Shaping a minibinder against a bacterial DUF366 protein

The target is a bacterial protein containing a DUF366 domain, and the binder is a helical miniprotein of 67 residues. All structures and effects described here came from computation, and none was measured in an experiment.

Target sequence: MKSKFIEEEIRYTGKELSPHWIYKNFNLIGDSIIGFTGECEVKLDNMVDISDVLSNSPIYSKKMLHFIVEHFNISLIEGILRQRLLVNIARDVILDNLPKSTVISRQGDDLFYNKSKLSVSIATKSITSVLIHLGINIDAIGAPVEACGLKSDFNLENIEEIANNIIKNYCRENEEIMKASCKVRGVI

Starting binder: MTESERIGEYLVALAEQSVERNGNPDFVADLAEELHQLIKEEPSPELDAQYAKVKALRRELRERKAQ

The two are predicted to dock like this:
Amino acid sequence: MKSKFIEEEIRYTGKELSPHWIYKNFNLIGDSIIGFTGECEVKLDNMVDISDVLSNSPIYSKKMLHFIVEHFNISLIEGILRQRLLVNIARDVILDNLPKSTVISRQGDDLFYNKSKLSVSIATKSITSVLIHLGINIDAIGAPVEACGLKSDFNLENIEEIANNIIKNYCRENEEIMKASCKVRGVI
Amino acid sequence: MTESERIGEYLVALAEQSVERNGNPDFVADLAEELHQLIKEEPSPELDAQYAKVKALRRELRERKAQ
């Protein structure tokens, strides 16, 4: 699985969650994950989550840590499982950077600190791939919902280090999953 | 080379990797379908050649798995 962290800020609007966007912009071939930081503003016409559209809940964050993942030759259900894996890996890496008493909970594909939302995520499918977005708030000021952020609420400054650790751990886990699939025999 | 033709080259590379790894013919069919959609949006002789190549790779992979 290939990866890159992009040092330049990129504004996320939801249009970036599209097939081949990683290849077109960063020339990574096959299963890939990229990380970047930037504003997040997803208007209703760019949303893929039916419950968000029905609740009229646009997504905004002044600054977010973004991950975009493209996996080829998997089902949407498998992609949703990998989305939840990415969310759990992100939670573990964030907690490693915080006091031991800190509690960040996961509810599905969402991360919370108390009632404040720390993240957004979606998985969707194209013809050839599953696409995953995970956004983790850096600065949650101006969000339309009760939200918290890595810098604004936890005083974390090492965002690129956190991002690279999430990427590294996700890539390792996916490689180990592939190895594990090669070591087993089907049962009758 | 157009953006569509660049994407087509990438789809061919994925098909070649799938055949090399004795992978899933249905995935190679999905790659061909995506090439077909590129052709519908922006026809070119290069996209036609890429599409024909992916179809041939799918046929090769199916023949291997039938043995």
């Amino acid at each position: 699985m290939k990866s890159k962290f992009i040092e330049e800020e990129i504004r996320y609007t939801g249009k970036e969650l599209s097939p081949h966007w990683i290849y077109k912009n960063f020339n990574l071939i096959g299963d890939s994950i990229i990380g970047f930081t930037g504003e997040c503003e997803v208007k209703l016409d760019n949303m893929v989550d039916i419950s968000d559209v029905l609740s009229n809940s646009p997504i905004y964050s002044k600054k977010m840590l973004h991950f975009i993942v493209e996996h080829f030759n998997i089902s949407l259900i498998e992609g949703i499982l990998r989305q939840r894996l990415l969310v759990n890996i992100a939670r573990d890496v964030i907690l490693d950077n915080l006091p031991k008493s800190t509690v960040i909970s996961r509810q599905g594909d969402d991360l919370f600190y108390n009632k404040s939302k720390l993240s957004v995520s979606i998985a969707t499918k194209s013809i050839t791939s599953v696409l995953i977005h995970l956004g983790i708030n850096i600065d949650a000021i101006g969000a339309p919902v009760e939200a918290c952020g890595l810098k604004s609420d936890f005083n974390l400054e090492n965002i690129e280090e956190i991002a690279n650790n999430i990427i590294k751990n996700y890539c390792r886990e996916n490689e180990e999953i592939m190895k594990a699939s090669c070591k087993v025999r089907g049962v009758i | 080379m157009t953006e569509s033709e660049r994407i087509g080259e990438y789809l061919v590379a994925l098909a070649e990797q799938s055949v090399e790894r004795n992978g899933n013919p249905d995935f190679v069919a999905d790659l061909a379908e995506e090439l077909h959609q590129l052709i519908k949006e922006e026809p070119s002789p290069e996209l036609d050649a890429q599409y024909a190549k992916v179809k041939a790779l799918r046929r090769e992979l199916r023949e291997r798995k039938a043995q």

The site on the target is made mostly of loops, carrying P19, H20, N27 to G30, N73 and S126 to T128. A helix adds Y23 and K24, and a strand adds F72. The starting binder could not be placed on the target with any confidence.

Trial 1 was H36K, in the binder's second helix, where the histidine had no contacts that could be assigned. Predicted binding was essentially unchanged. The lysine found no steady partner on the target, and the starting design stayed the running best.

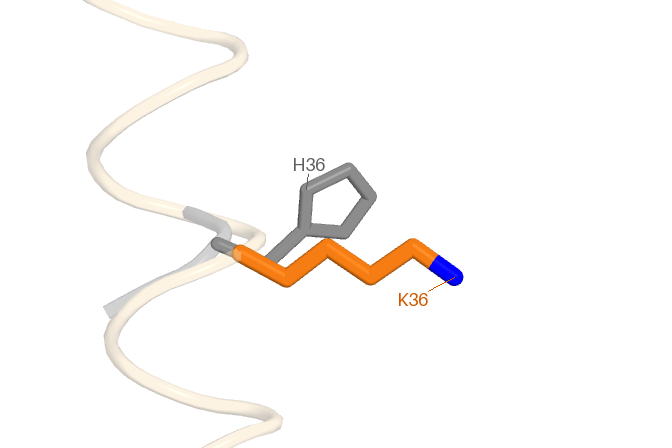
H36K, with no target residue near enough to draw; close-ups show the old side chain in gray, the new one in orange and target residues in blue. These views use one predicted model apiece and draw its polar contacts as dashes; the text follows the consensus of the predictions, so the two can differ.

Trial 2 was L14G, in the first helix, again with no known contacts for the old residue. The swap was predicted to strengthen binding greatly, and it became the running best. The binder now had a defined pose, with G14 just grazing target F72. Glycine offers little contact itself, so removing the leucine probably made room for its neighbours, perhaps the bulky Y10 one turn away.

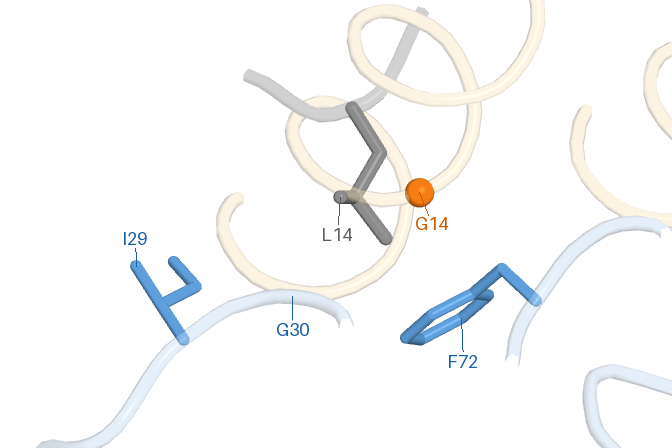
L14G beside target I29, G30 and F72.

Trial 3 was I7N+V28A+E34D. Binder I7 had rested on target H20, V28 had brushed N73, and E34 had lain against I127 and T128. Predicted binding was much weaker, and no reliable pose remained. A polar residue at 7 or a shorter reach at 34 could each have cost packing, but the swaps could not be judged separately.

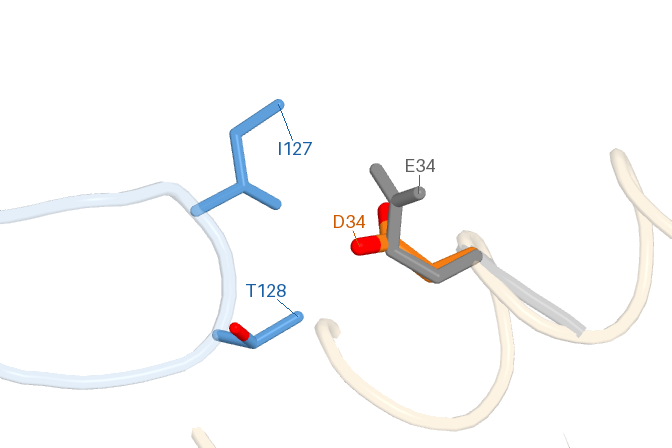
E34D laid onto the earlier pose, with target I127 and T128.

Trial 4 was E3K+R6I+Q17E+L31D. Binder E3 had formed a salt bridge with target K24, and R6 a hydrogen bond with N27. Q17 had lain against target G30 and D31, bonding to the latter's backbone, and L31 against F72 and T128. The set was predicted to weaken binding severely, and the pose was lost. It would have put like charges together at target K24 and D31, and a carboxylate against the F72 ring, any of which might be responsible.

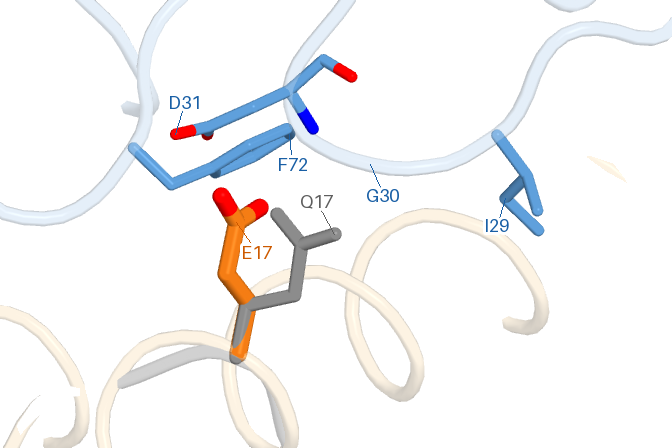
Q17E laid onto the earlier pose, with target I29, G30, D31 and F72.

Trial 5 was Y10H. The tyrosine had packed against target H20, Y23, E70 and F72, with hydrogen bonds to E70, T128, S129 and the H20 backbone. Predicted binding was weaker, so the L14G design stood. The histidine bonded to H20 and the G30 backbone and lay against Y23, I29 and F72, while binder R21 lost a bond to the F72 backbone and E34 came off I127. Beside a glycine, the smaller ring may have left the interface underfilled.

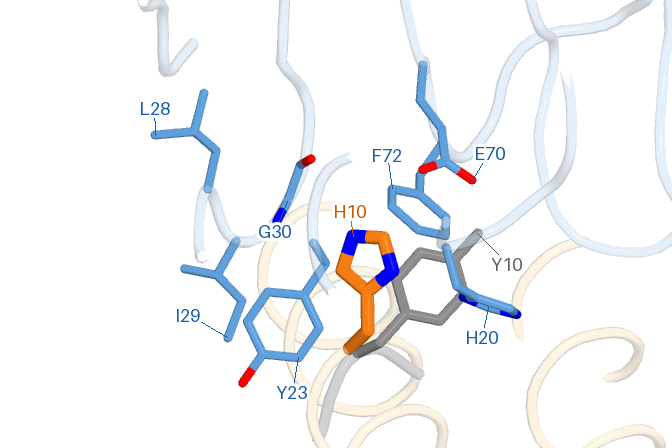
Y10H among target H20, Y23, I29, G30, E70 and F72.

Trial 6 was Y10H+G14L+S18A. Binder Y10 had its broad network, G14 only grazed target F72, and S18 touched and hydrogen-bonded to N73. Together the swaps were predicted to strengthen binding greatly, giving a new running best. The pose shifted. H10 made the same contacts as in trial 5, L14 packed against F72, and A18 had no steady partner. Binder L11, F27 and E33 gained packing on H20, F72 and I127 respectively, while L11 left T128 and Q17 left G30 and D31. Since histidine alone had not helped, it evidently needed one or both companions, most plausibly the leucine filling space beside it.

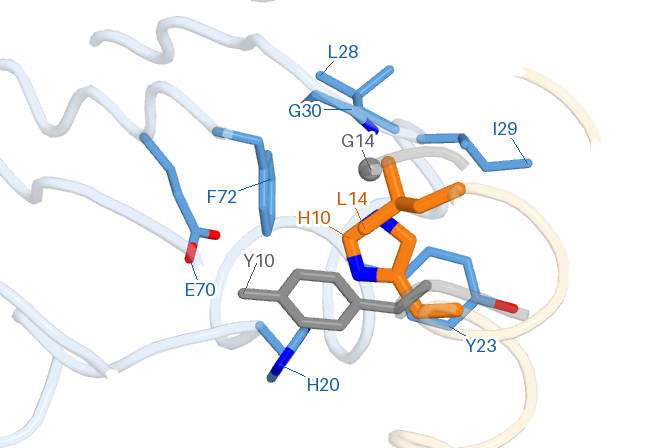
Y10H and G14L among target H20, Y23, I29, G30 and F72.

Trial 7 was H10Y, replacing the histidine that bonded to target H20 and G30 and sat against Y23, I29 and F72. Predicted binding fell sharply, and the histidine stayed. Tyrosine packed in the same area but made neither hydrogen bond. Despite a few new contacts elsewhere, binder R6 lost its hold on Y23 and N27, and E9 its bond to Y23. With L14 present, the larger ring probably could not fit without displacing the first helix.

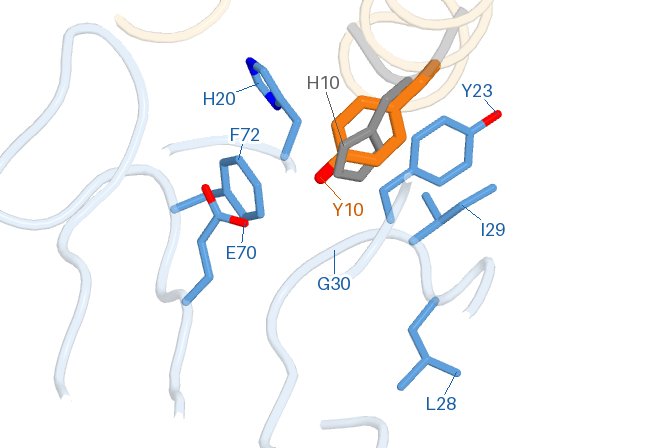
H10Y among target H20, Y23, I29, G30 and F72.

Trial 8 was E3S+R6A+L14F+F27R. Binder E3 had paired with target K24, and R6 had lain along Y23 and K24 and bonded to N27. L14 and F27 had both packed against F72, with F27 also touching N73. Predicted binding was far weaker, with no dependable pose. The set removed two polar anchors and altered both of these partners of F72, so the damage may have had several sources.

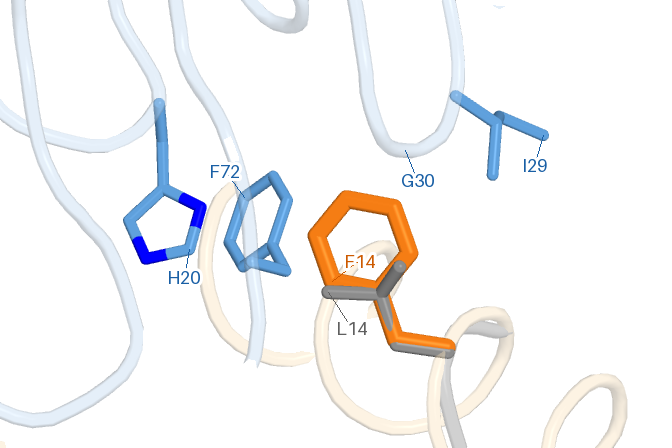
L14F laid onto the earlier pose, with target H20, I29, G30 and F72.

Trial 9 was E3Y+I7Y+H10I+E34I. Binder E3 had its salt bridge, I7 touched target H20 and K24, and H10 bonded to H20 and G30. E34 bonded to H20 and T128 and packed against both and I127. These swaps were predicted to weaken binding drastically, and the binder could no longer be placed. Isoleucine side chains cannot hydrogen-bond, so H20 would have lost two partners, though the tyrosines may also have contributed.

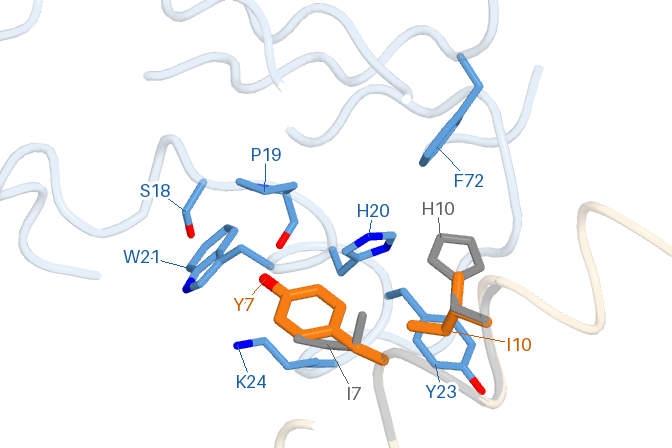
H10I and I7Y laid onto the earlier pose, with target P19, H20, Y23, K24 and F72.

Trial 10 was E3D+A13V+H36K+R64Q. Binder E3 had paired with target K24 and A13 had touched I29, while H36 and the third helix's R64 had no steady contacts. Predicted binding was stronger, and all four swaps were carried forward. D3 kept the salt bridge and added packing against K24, and V13 offered I29 a larger nonpolar side chain. K36 and Q64 stayed clear of the target, which makes the first two the likelier contributors, although neither was tested alone.

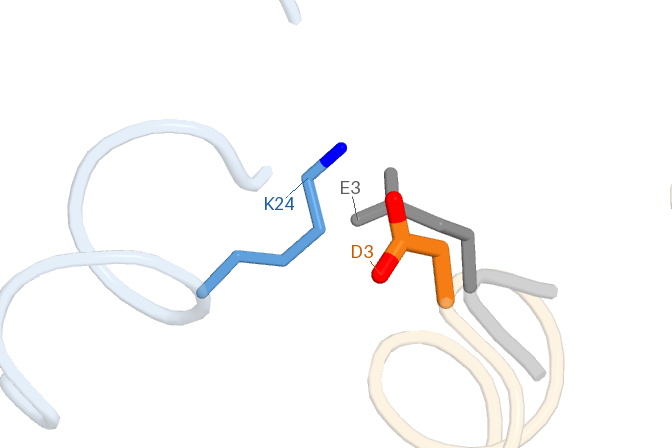
E3D beside target K24.

Trial 11 tried H10Y on this new running best, where the histidine still bonded to target H20 and G30. Binding was predicted to be much weaker. Tyrosine again packed without either bond, binder E9 again lost Y23, and D3 came away from K24. New bonds from R6 and binder N24 did not compensate, reinforcing the idea that this arrangement needs the smaller ring and its polar nitrogens.

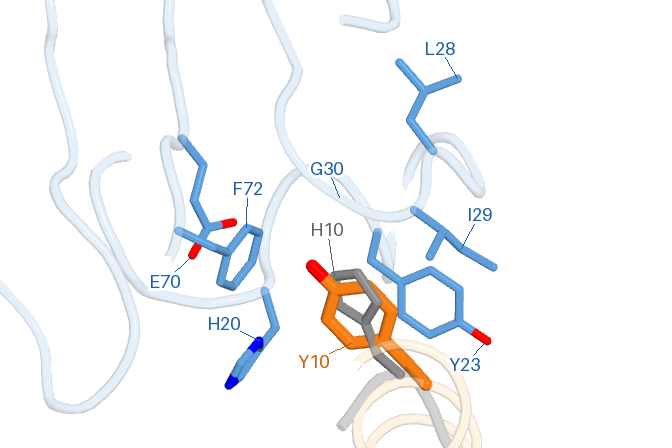
H10Y with target H20, Y23, I29, G30 and F72.

Trial 12 was I7T+F27T+L31T. Binder I7 had packed against target H20 and K24, F27 against F72 and N73, and L31 against T128. The three threonines were predicted to weaken binding and were not kept. T7 stayed on H20 and bonded to K24, but T27 no longer reached F72 and T31 only skimmed T128. Lost hydrophobic surface probably outweighed the polar gains.

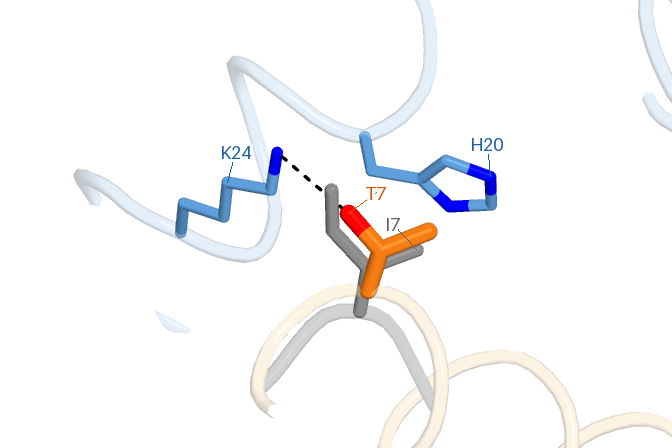
I7T beside target H20 and K24.

Trial 13 was I7M+H10Y+Q17E+D30A. Binder I7 had touched target H20 and K24 and H10 had held its usual bonds, while Q17 had brushed I29, and D30 had brushed I127 and T128. Predicted binding dropped steeply. M7 traded K24 for Y23, and Y10 bonded to H20 but missed G30 and F72. E17 and A30 remained marginal, and binder D3 and R6 lost K24 and N27 respectively. Given trials 7 and 11, the tyrosine alone might account for the drop.

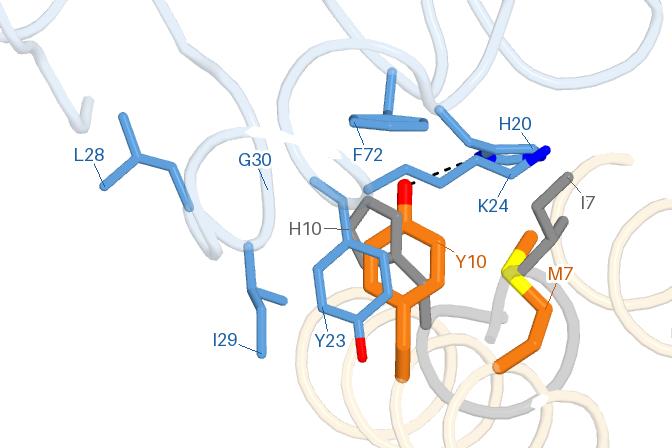
H10Y and I7M among target H20, Y23, K24, I29, G30 and F72.

Trial 14 was L11S, at a first-helix leucine that packed against target H20. This swap was predicted to strengthen binding, and it joined the running best. The serine scarcely met H20, but binder R6 gained a bond to the K24 backbone and binder N24 one to N73. Less bulk may have let the binder settle better, although both bonds had also appeared in trial 11, so they do not fully explain the gain.

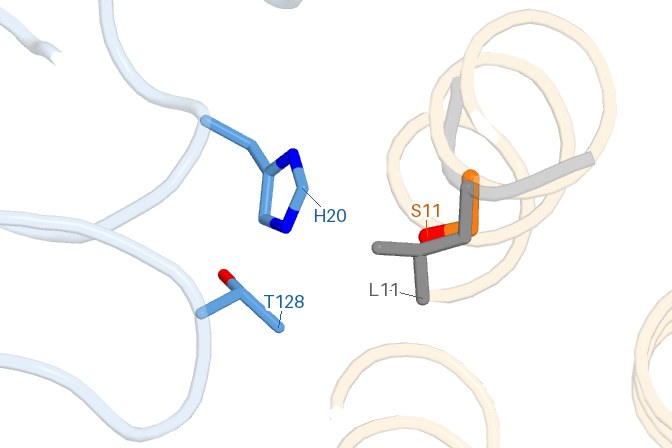
L11S near target H20 and T128.

Trial 15 was N24Q+F27H+E34Y. Binder N24, in the loop between the first two helices, had bonded to target N73, and F27 had packed against F72, N73 and T128. E34 had bonded to H20 and T128 and lain against I127. Predicted binding was far weaker, and the set was dropped. Q24 only grazed N73, H27 lost T128, and R6 lost its K24 backbone bond. Y34 kept the packing and reached P19 but made neither hydrogen bond, suggesting that extra bulk did not make up for the lost polar contacts.

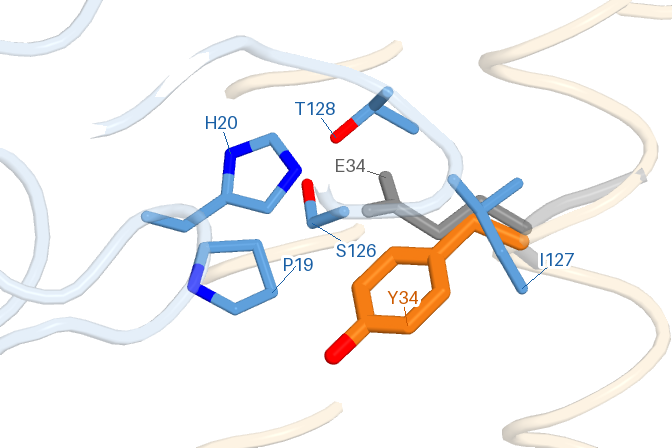
E34Y with target P19, H20, S126, I127 and T128.

Trial 16 was R6W. The arginine had stretched along target Y23 and K24, bonding to both backbones and to N27. This single swap was predicted to weaken binding severely, leaving no trustworthy pose, and it was rejected. Those backbone carbonyls lie at the end of a target helix, which likely suits a flexible, positive group with several hydrogen-bond donors far better than a rigid indole.

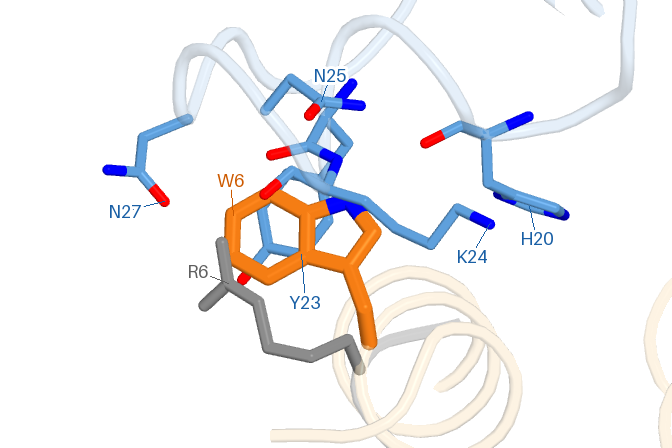
R6W laid onto the earlier pose, with target H20, Y23, K24 and N27.

The overall best was the design from trial 14, carrying E3D+Y10H+L11S+A13V+S18A+H36K+R64Q. Its modelled interface was confident, and its predicted binding was far stronger than that of the start.

Final binder: MTDSERIGEHSVVLAEQAVERNGNPDFVADLAEELKQLIKEEPSPELDAQYAKVKALRRELREQKAQ

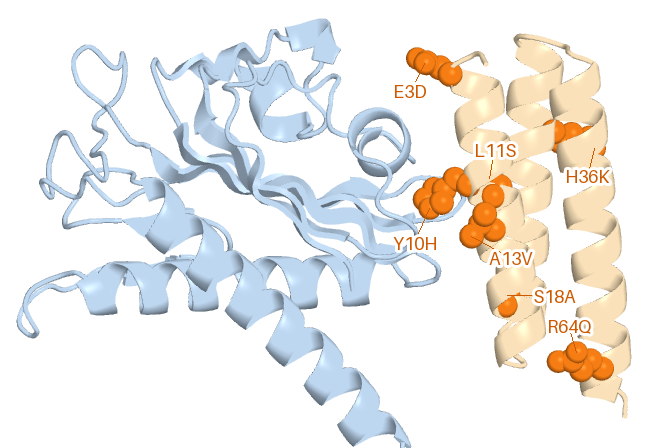
The final complex, with the target in pale blue, the binder in pale orange and side chains that differ from the start as orange spheres.

For this target, the predictions favor a binder with well-placed polar groups around a snug hydrophobic patch. The clearest evidence, from single swaps, supports arginine at binder position 6 for target N27 and the Y23 and K24 backbone, a small serine at 11, and histidine at 10 for H20 and G30 when leucine occupies 14.

The other preferences rest on grouped swaps and modelled contacts. They point to an acid at binder position 3 for target K24, and to glutamate at 9 for Y23 and at 34 for H20 and T128. Asparagine at 24 bonds to N73, and D30 and E33 lie against I127. Nonpolar side chains suit the rest: I7 against H20 and K24, V13 against I29, L14 and F27 against F72, and L31 against T128.

The predictions argue against tyrosine at 10 together with leucine at 14, tryptophan at 6, shrinking the hydrophobic residues at 7, 27 and 31 together, and giving up the hydrogen bonds at 34. Positions 10 and 14 are best chosen as a pair, since the favored residue at one appeared to depend on the other.